# A minibinder against a chalcone isomerase-like protein

Let's begin with the surface our binder covers. On one side, strands and loops present a greasy patch of leucine, isoleucine and valine. Beside it runs a helix rich in arginines and acidic residues. The surface belongs to a chalcone isomerase-like protein from Asticcacaulis, and our sequence may be one domain of it.

Here is the target: MNRRTLFISAFSAAFLPDIARASAPLTFVPQPGLVGSGRLNILTVPVLDVSLFAPLSHWRPDKPYALQVTFLRDLEARRMAGHIRDEMRHTGAGDAGHLELWTRELEAVLPDMRRGDVLTGVRDQGGAVLFFHGDRSLGHIAENGFSEAFFGICLGPRTSQPKLRQAVLGLASPEYQGM

And here is the starting binder, a three-helix design of 66 residues: QKLSDPAISWLRFLFGPDPVEPKSEEEYQKQKKETLKLAEKYLEEEAKKKGKKGKKALKKFKKLAQ

The two are predicted to dock like this:
Amino acid sequence: MNRRTLFISAFSAAFLPDIARASAPLTFVPQPGLVGSGRLNILTVPVLDVSLFAPLSHWRPDKPYALQVTFLRDLEARRMAGHIRDEMRHTGAGDAGHLELWTRELEAVLPDMRRGDVLTGVRDQGGAVLFFHGDRSLGHIAENGFSEAFFGICLGPRTSQPKLRQAVLGLASPEYQGM
Amino acid sequence: QKLSDPAISWLRFLFGPDPVEPKSEEEYQKQKKETLKLAEKYLEEEAKKKGKKGKKALKKFKKLAQ
Repeated sequence: MNRRTLFISAFSAAFLPDIARASAPLTFVPQPGLVGSGRLNILTVPVLDVSLFAPLSHWRPDKPYALQVTFLRDLEARRMAGHIRDEMRHTGAGDAGHLELWTRELEAVLPDMRRGDVLTGVRDQGGAVLFFHGDRSLGHIAENGFSEAFFGICLGPRTSQPKLRQAVLGLASPEYQGM
Repeated sequence: QKLSDPAISWLRFLFGPDPVEPKSEEEYQKQKKETLKLAEKYLEEEAKKKGKKGKKALKKFKKLAQ
């Protein structure tokens, strides 16, 4: 099932065009367009659907963009913050002191997530990361280096999930795209 | 043939006990062992529901978790 079909099926309303459903997070991205989407499965468990939005559907790491994460199961905030720390460590982002600080900052902004909930991280024009639960602002983290470390988990070259990265960046197989 | 540290981190995130940063290699190995046990239990339950496909996934997991 492709992303457009899934989107349409999920809402079932006759008036849900891709951009017209832009949530509060996407207002921070000029002319937001979908870059790509992917699903993360771990041991056959669907965990996340991830979509990247960027100006005119063209992602540039130093410009505004939004990574929209739909949770496919319940996940506790504390577990998410710890896992994000582990992924940052894996990609080589930051030293132990930075990871400790950033983990505390994440624990302060992240809520527990239920299946179906949407968490969106936005890189704003100033390089801060804004967090949203649906349309509700959760706050931001503007620590030096955090944006690169956080988004690098999914979008960076050292991601633990290279197939997800390819899908989210719109780099999926030409056969799939041509259909 | 072994599960990588990022794979273990995902399994700890999904199935493991309360996430306390391990202070030693011993604590890490204990957390890992508990995590793998819980993940296997999940896959055993899925095998009962999904038949052949579930049994194949469980068998593959047991090989990787050795």

Every structure and outcome you will see is computed, and none has been confirmed by experiment.

The binder's first helix lies between the target's greasy patch, around L40 to V47, and its charged helix, R78 to H90. The following loop runs along that helix, while the other two binder helices reach the target's L43 and V45. Mutations are always in the binder, and we compare each candidate with the best design so far, which I call the reference.

## Candidate 1: L43F

Both chains have a leucine at 43, and the two touch. If we change the binder's to phenylalanine, it is predicted to bind about as strongly. The ring also reaches target V45, but binder L14 loses target R73, so the changes may offset each other. We keep the starting design.

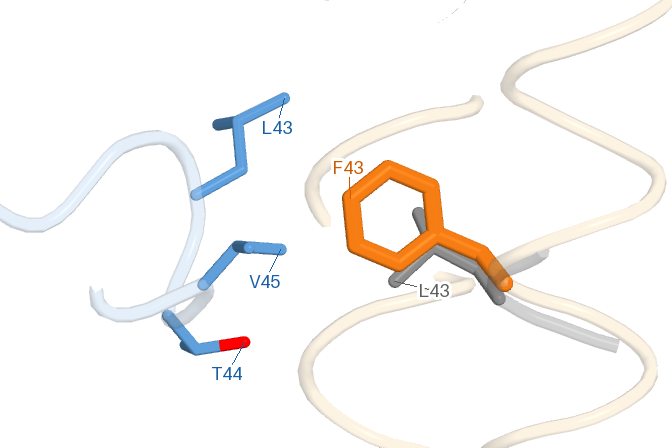
L43F beside target L43, T44 and V45, with the old side chain gray, the new one orange and target residues blue. Here and below, any dashes link polar atoms that lie close in one sampled model; the discussion ignores those that don't recur across predictions.

## Candidate 2: L64K

Binder L64, in the third helix, has no lasting contact with the target. Upon L64K, the complex is predicted to form about as readily. The lysine stays clear too, which probably explains the indifference. The reference stands.

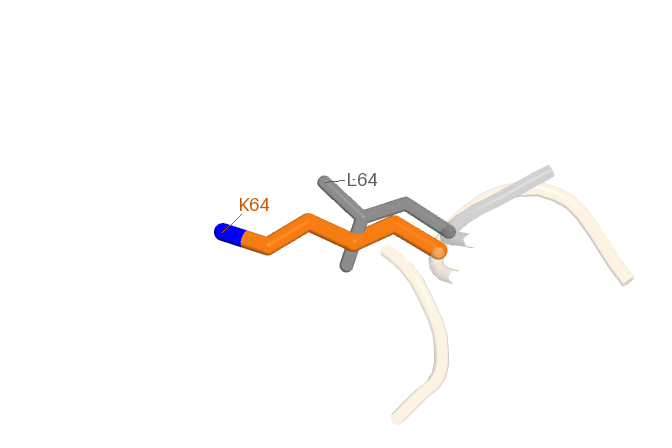
L64K, with no target residue close enough to draw.

## Candidate 3: F61H

Binder F61, also in the third helix, rests against target L43. Predicted binding under F61H is impaired. Histidine still reaches that leucine, but a smaller, more polar ring is probably a poorer partner for it in this arrangement. We leave this mutation behind.

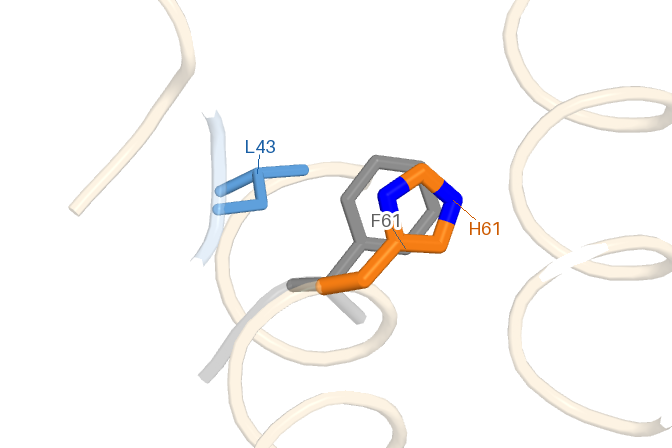
F61H next to target L43.

## Candidate 4: E40K

Now we reverse the charge of binder E40, a second-helix residue that does not engage the target. The computed change in binding is essentially none. Lysine finds no partner either, so the charge here seems to matter little. The reference stays.

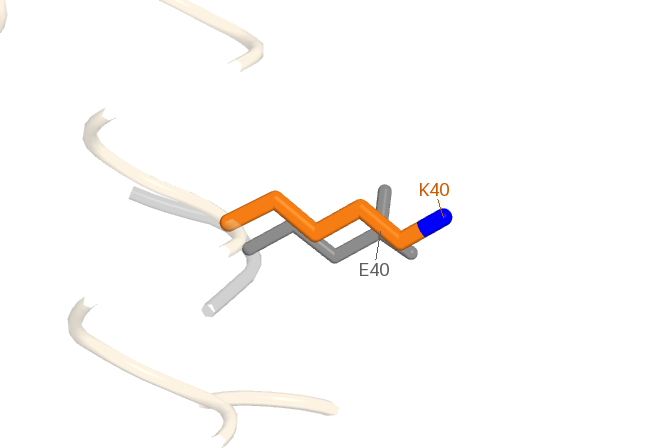
E40K, with no target residue within drawing range.

## Candidate 5: L11I, D18Y and F61H

Binder L11 and F61 both touch target L43. D18, in the loop, forms a salt bridge with target R78 while sitting near the like-charged E76. With all three mutated, predicted affinity is compromised.

I11 keeps its contact, but H61 only grazes the leucine. Y18 leans on E76 and gives up the bridge, and binder E21 loses its bridge to target R85. F61H already hurts alone, so we cannot judge the other two. We keep none.

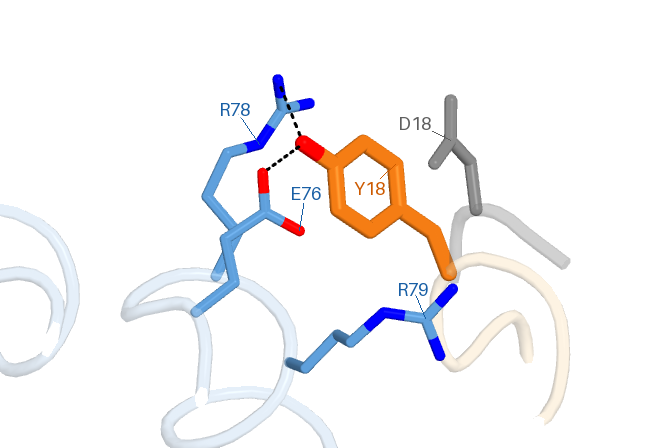
D18Y beside target E76, R78 and R79.

## Candidate 6: S9D, L14A and F15E

These all sit in the first helix. Binder S9 hydrogen-bonds to target H83 and D86, L14 nestles against I42, V47 and R73, and F15 brushes V45. Following these mutations, the binder is predicted to bind far more weakly.

No reliable placement emerges, so we have no new contacts to read. An acid facing D86 and less hydrophobic bulk over the greasy patch could both contribute, but we cannot separate them. The set is dropped.

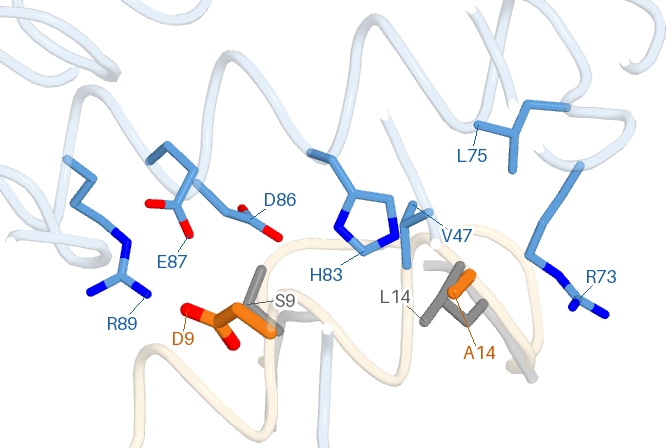
S9D and L14A among target V47, R73, H83 and D86.

## Candidate 7: F15H

Here we change only binder F15, with its glancing touch on target V45. If it becomes histidine, the binder is expected to bind less strongly. Histidine holds no contact, although binder W10 and L11 gain hydrophobic ones. The contacts don't readily explain this; perhaps the phenylalanine supports the binder's own fold. We retain F15.

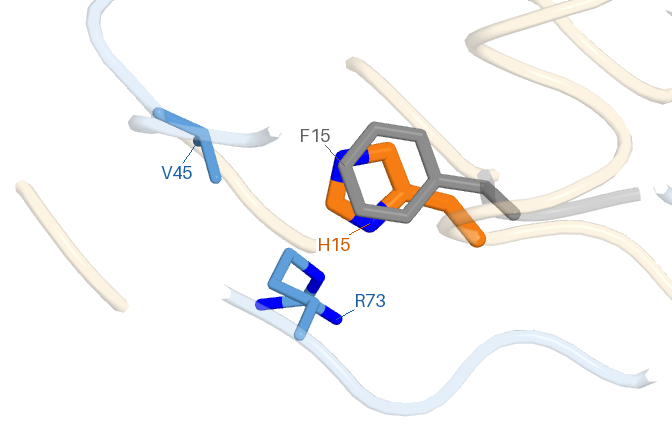
F15H near target V45 and R73.

## Candidate 8: P19Q and F61Q

Binder P19 lies against target R79, and F61 against target L43. Upon changing both to glutamine, the complex is predicted to form less readily. Both contacts survive, while binder L14 loses target R73. A polar group against leucine would echo F61H, but losing proline may also loosen the loop. Neither is kept.

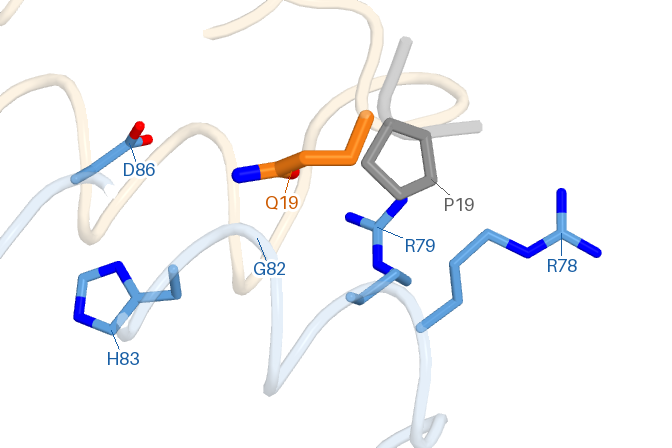
P19Q alongside target R78, R79, G82, H83 and D86.

## Candidate 9: W10T, F13T and F61S

Binder W10 touches target L40, I42 and H83 and hydrogen-bonds to E87. F13 sits among target L75, R79, M80 and H83, and F61 meets L43. With all three rings replaced, predicted binding is roughly preserved.

The binder settles into a different position. T10 keeps I42 and H83, T13 touches H83 and makes a backbone hydrogen bond to R79, and S61 loses contact. Binder A7 and I8 now cover target L43, which may compensate for the missing ring at 61. The reference is unchanged.

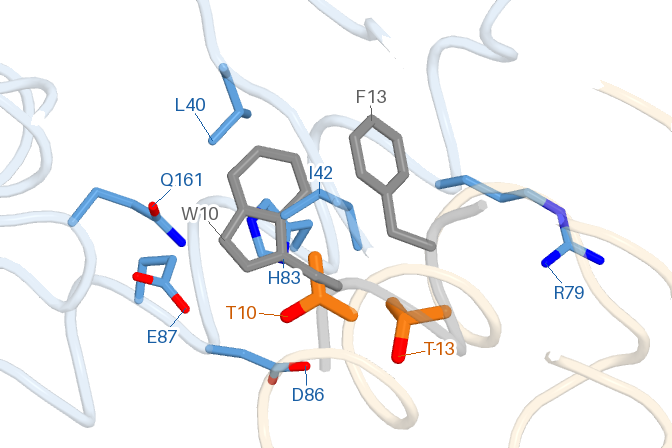
W10T and F13T amid target L40, I42, R79, H83 and E87.

## Candidate 10: F13Y, T35V and A65L

Binder F13 occupies that hollow by target L75 and M80, while T35 and A65 make no lasting contact. The predicted change in binding is negligible. Y13 keeps most of its neighbours but loses M80, and V35 and L65 stay clear. Binder W10 trades its hydrogen bond to target E87 for contact with V47 and L48, so gains and losses may balance. We carry nothing forward.

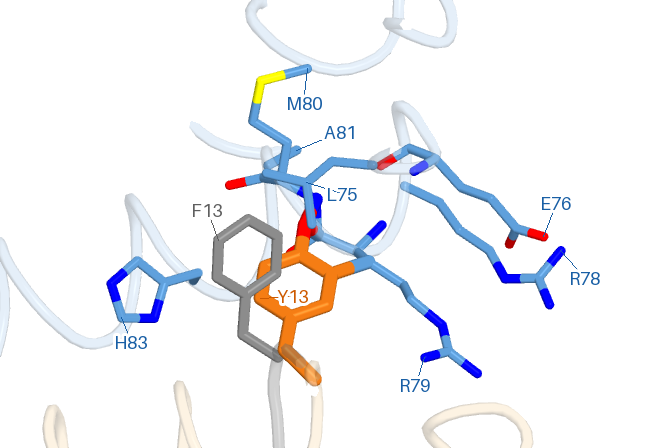
F13Y among target L75, R79, M80 and H83.

## Candidate 11: R12Y and L43R

Binder R12 forms a salt bridge with target D86 and a backbone hydrogen bond to R79, close to the like-charged R85. Binder L43 touches target L43. For this pair, predicted affinity is severely compromised.

The complex has no trustworthy arrangement. We have removed a charge from the polar side and added one to the greasy side, and either could be responsible. Both are discarded.

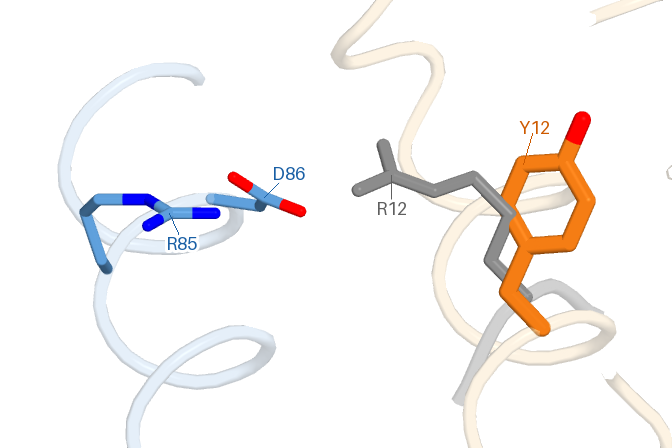
R12Y near target R85 and D86.

## Candidate 12: K2E, R12F and F13Y

Binder K2 has no regular partner, R12 pairs with target D86, and F13 reaches L75 and M80. Following these mutations, the binder is expected to bind more weakly.

It moves on the surface. E2 stays free, F12 merely skims target R79, and Y13 leaves L75 and M80 to hydrogen-bond with R85. Binder L14 loses target I42 and R73. Since F13Y was tolerated in other company, I suspect R12F, though it isn't isolated. We stay with the reference.

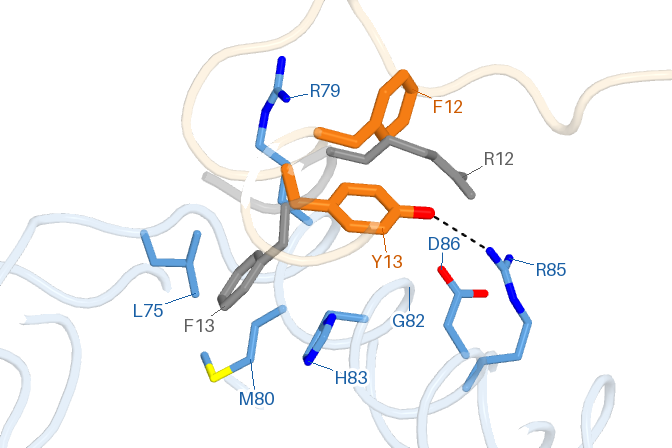
F13Y and R12F by target L75, R79, H83, R85 and D86.

## Candidate 13: F13M and L64K

Again we take binder F13, from among target L75, R79, M80 and H83, together with the unengaged L64. If we make both mutations, the binder is predicted to bind more strongly.

M13 keeps all those neighbours and adds a backbone hydrogen bond to R79, while K64 stays clear. L64K alone was neutral, which points to the methionine. Its flexible, nonpolar chain may fit the hollow better than a rigid ring. This becomes our reference, with both mutations.

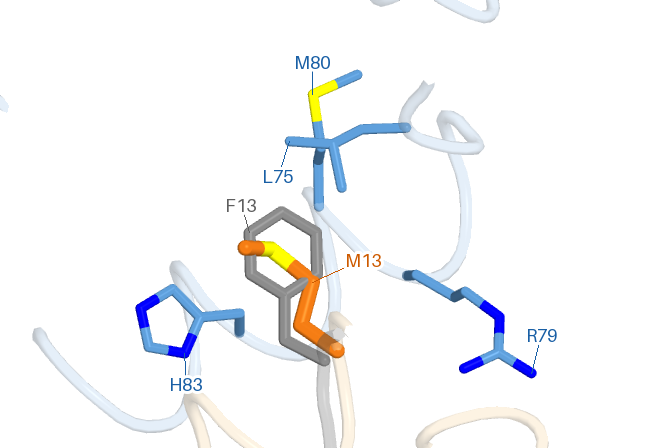
F13M among target L75, R79, M80 and H83.

## Candidate 14: A65L

Binder A65, near the end of the chain, does not engage the target. Upon A65L, the complex is expected to form about as readily. The longer side chain apparently still has nothing to reach, and the reference holds.

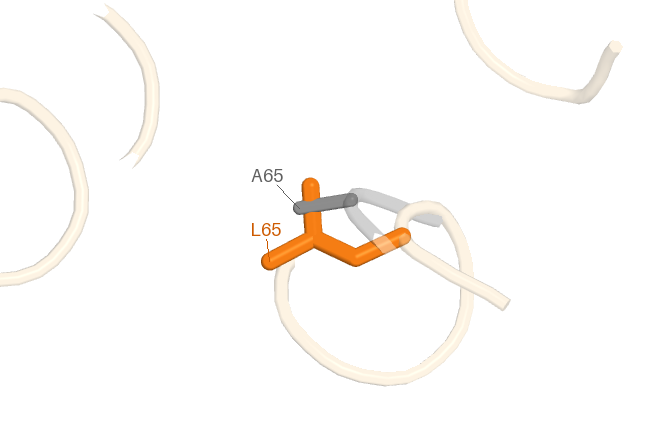
A65L, with no target residue near enough to show.

## Candidate 15: P6V and P19K

Binder P6 touches target H90 and S160, and in this reference P19 lies along R78 and R79. Predicted binding under these mutations is about the same.

V6 keeps proline's partners, while K19 only brushes target E76, R78 and R79. The salt bridges from binder R12 to D86 and from E21 to R89 disappear, so neither seems indispensable here, perhaps because binder W10 gains target V47. We keep the prolines.

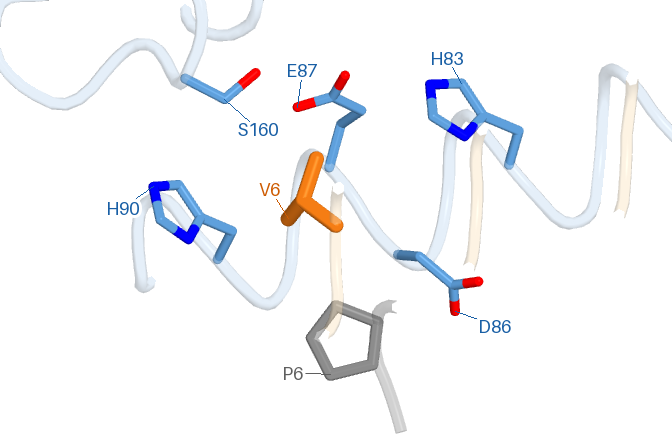
P6V near target H83, E87, H90 and S160.

## Candidate 16: E34V, L43F and A65L

Binder E34 and A65 make no lasting contact, and binder L43 touches its namesake. The computed change in binding is an increase.

V34 and L65 remain off the interface, while F43 spans target L43 and V45. Binder A57 now meets target T44 and K64 meets L43, although L11 loses that leucine and W10 loses its bond to E87. The second and third helices may sit better against this loop. L43F and A65L were each neutral alone and E34V has no separate test, so the credit goes to the combination. All three enter the new reference.

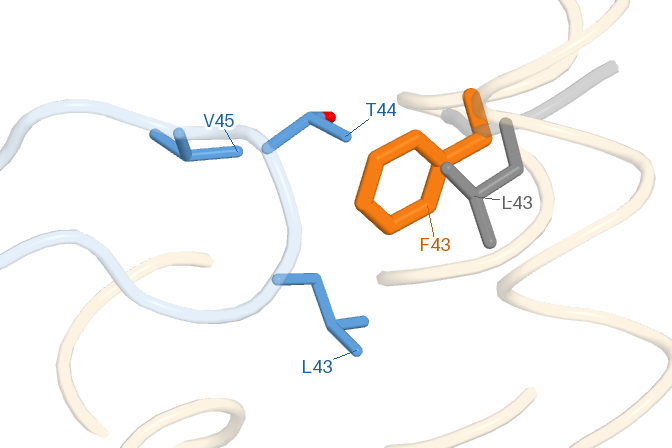
L43F against target L43, T44 and V45.

## Candidate 17: R12D and F43Y

Binder R12 bridges to target D86, and F43 covers target L43 and V45. With both mutated, predicted affinity is compromised.

Y43 keeps its contacts and adds a hydrogen bond to the target L43 backbone. D12 makes a backbone hydrogen bond to R79 but cannot pair with D86, and binder D18 loses a salt bridge to R79. The charge reversal is a plausible cause, though the hydroxyl may have its own cost. We adopt neither.

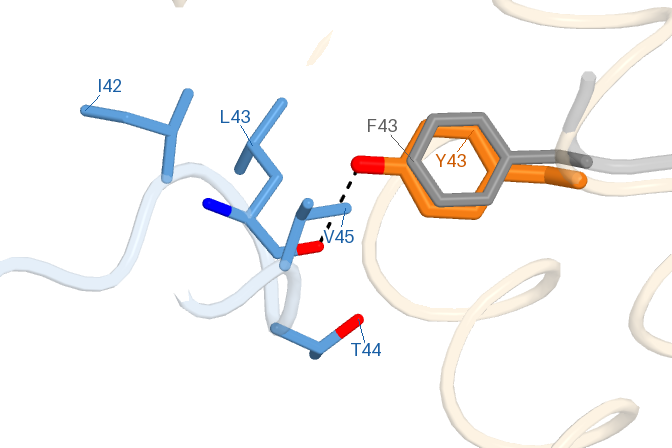
F43Y beside target I42, L43, T44 and V45.

## Candidate 18: E27D

Binder E27, early in the second helix, has no lasting target contact. Following E27D, the binder is predicted to bind more strongly. Aspartate has no partner either, but binder R12 gains a hydrogen bond to the backbone of target G82. Any effect is presumably indirect, and the contacts don't tell us how it arises. We keep the mutation.

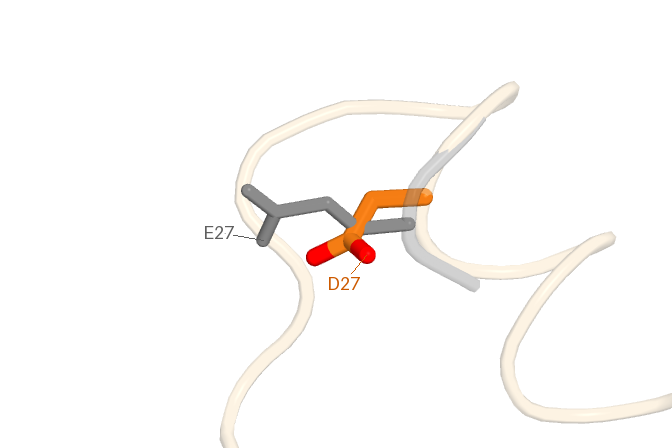
E27D, with no target residue close enough to appear.

## The resulting design

That candidate is our best overall, carrying F13M, E27D, E34V, L43F, L64K and A65L. Its modelled interface is confident, and it is predicted to bind far better than the starting design.

Here is its sequence: QKLSDPAISWLRMLFGPDPVEPKSEEDYQKQKKVTLKLAEKYFEEEAKKKGKKGKKALKKFKKKLQ

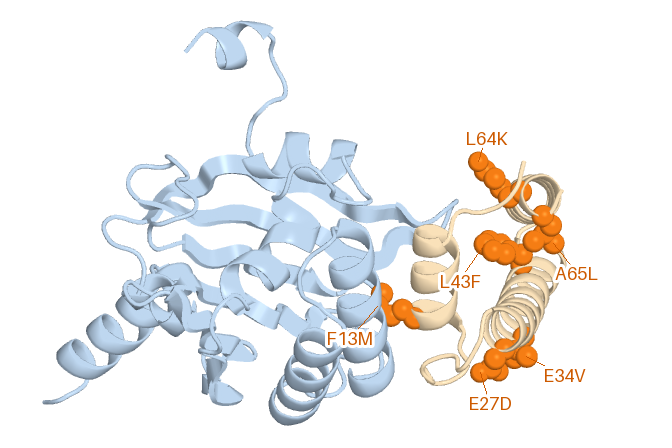
The whole final complex, with the target pale blue, the binder pale orange and side chains that differ from the start as orange spheres.

## What this target wants

So what do the predictions favor? The first helix carries the centre of the interface, with binder W10 and L14 covering target L40, I42 and V47. At binder 13 they prefer flexible, nonpolar methionine against target L75 and M80, though other residues are tolerated in combination.

Along the target's charged helix, they favor complementary polar groups. Binder S9 hydrogen-bonds to H83 and D86, R12 pairs with D86, and D18 and E21 meet the arginines. Every candidate replacing R12 fares worse, although it is never replaced alone.

Around target L43 and V45, they favor hydrophobic cover from binder Y42, F43 and F61, along with keeping F15. Positions off the interface are mostly forgiving, but can matter indirectly.

Finally, the predictions caution against histidine at binder 15 or 61 and, less certainly, against acids facing target D86, a smaller side chain at binder 14, or charges at binder 15 and 43.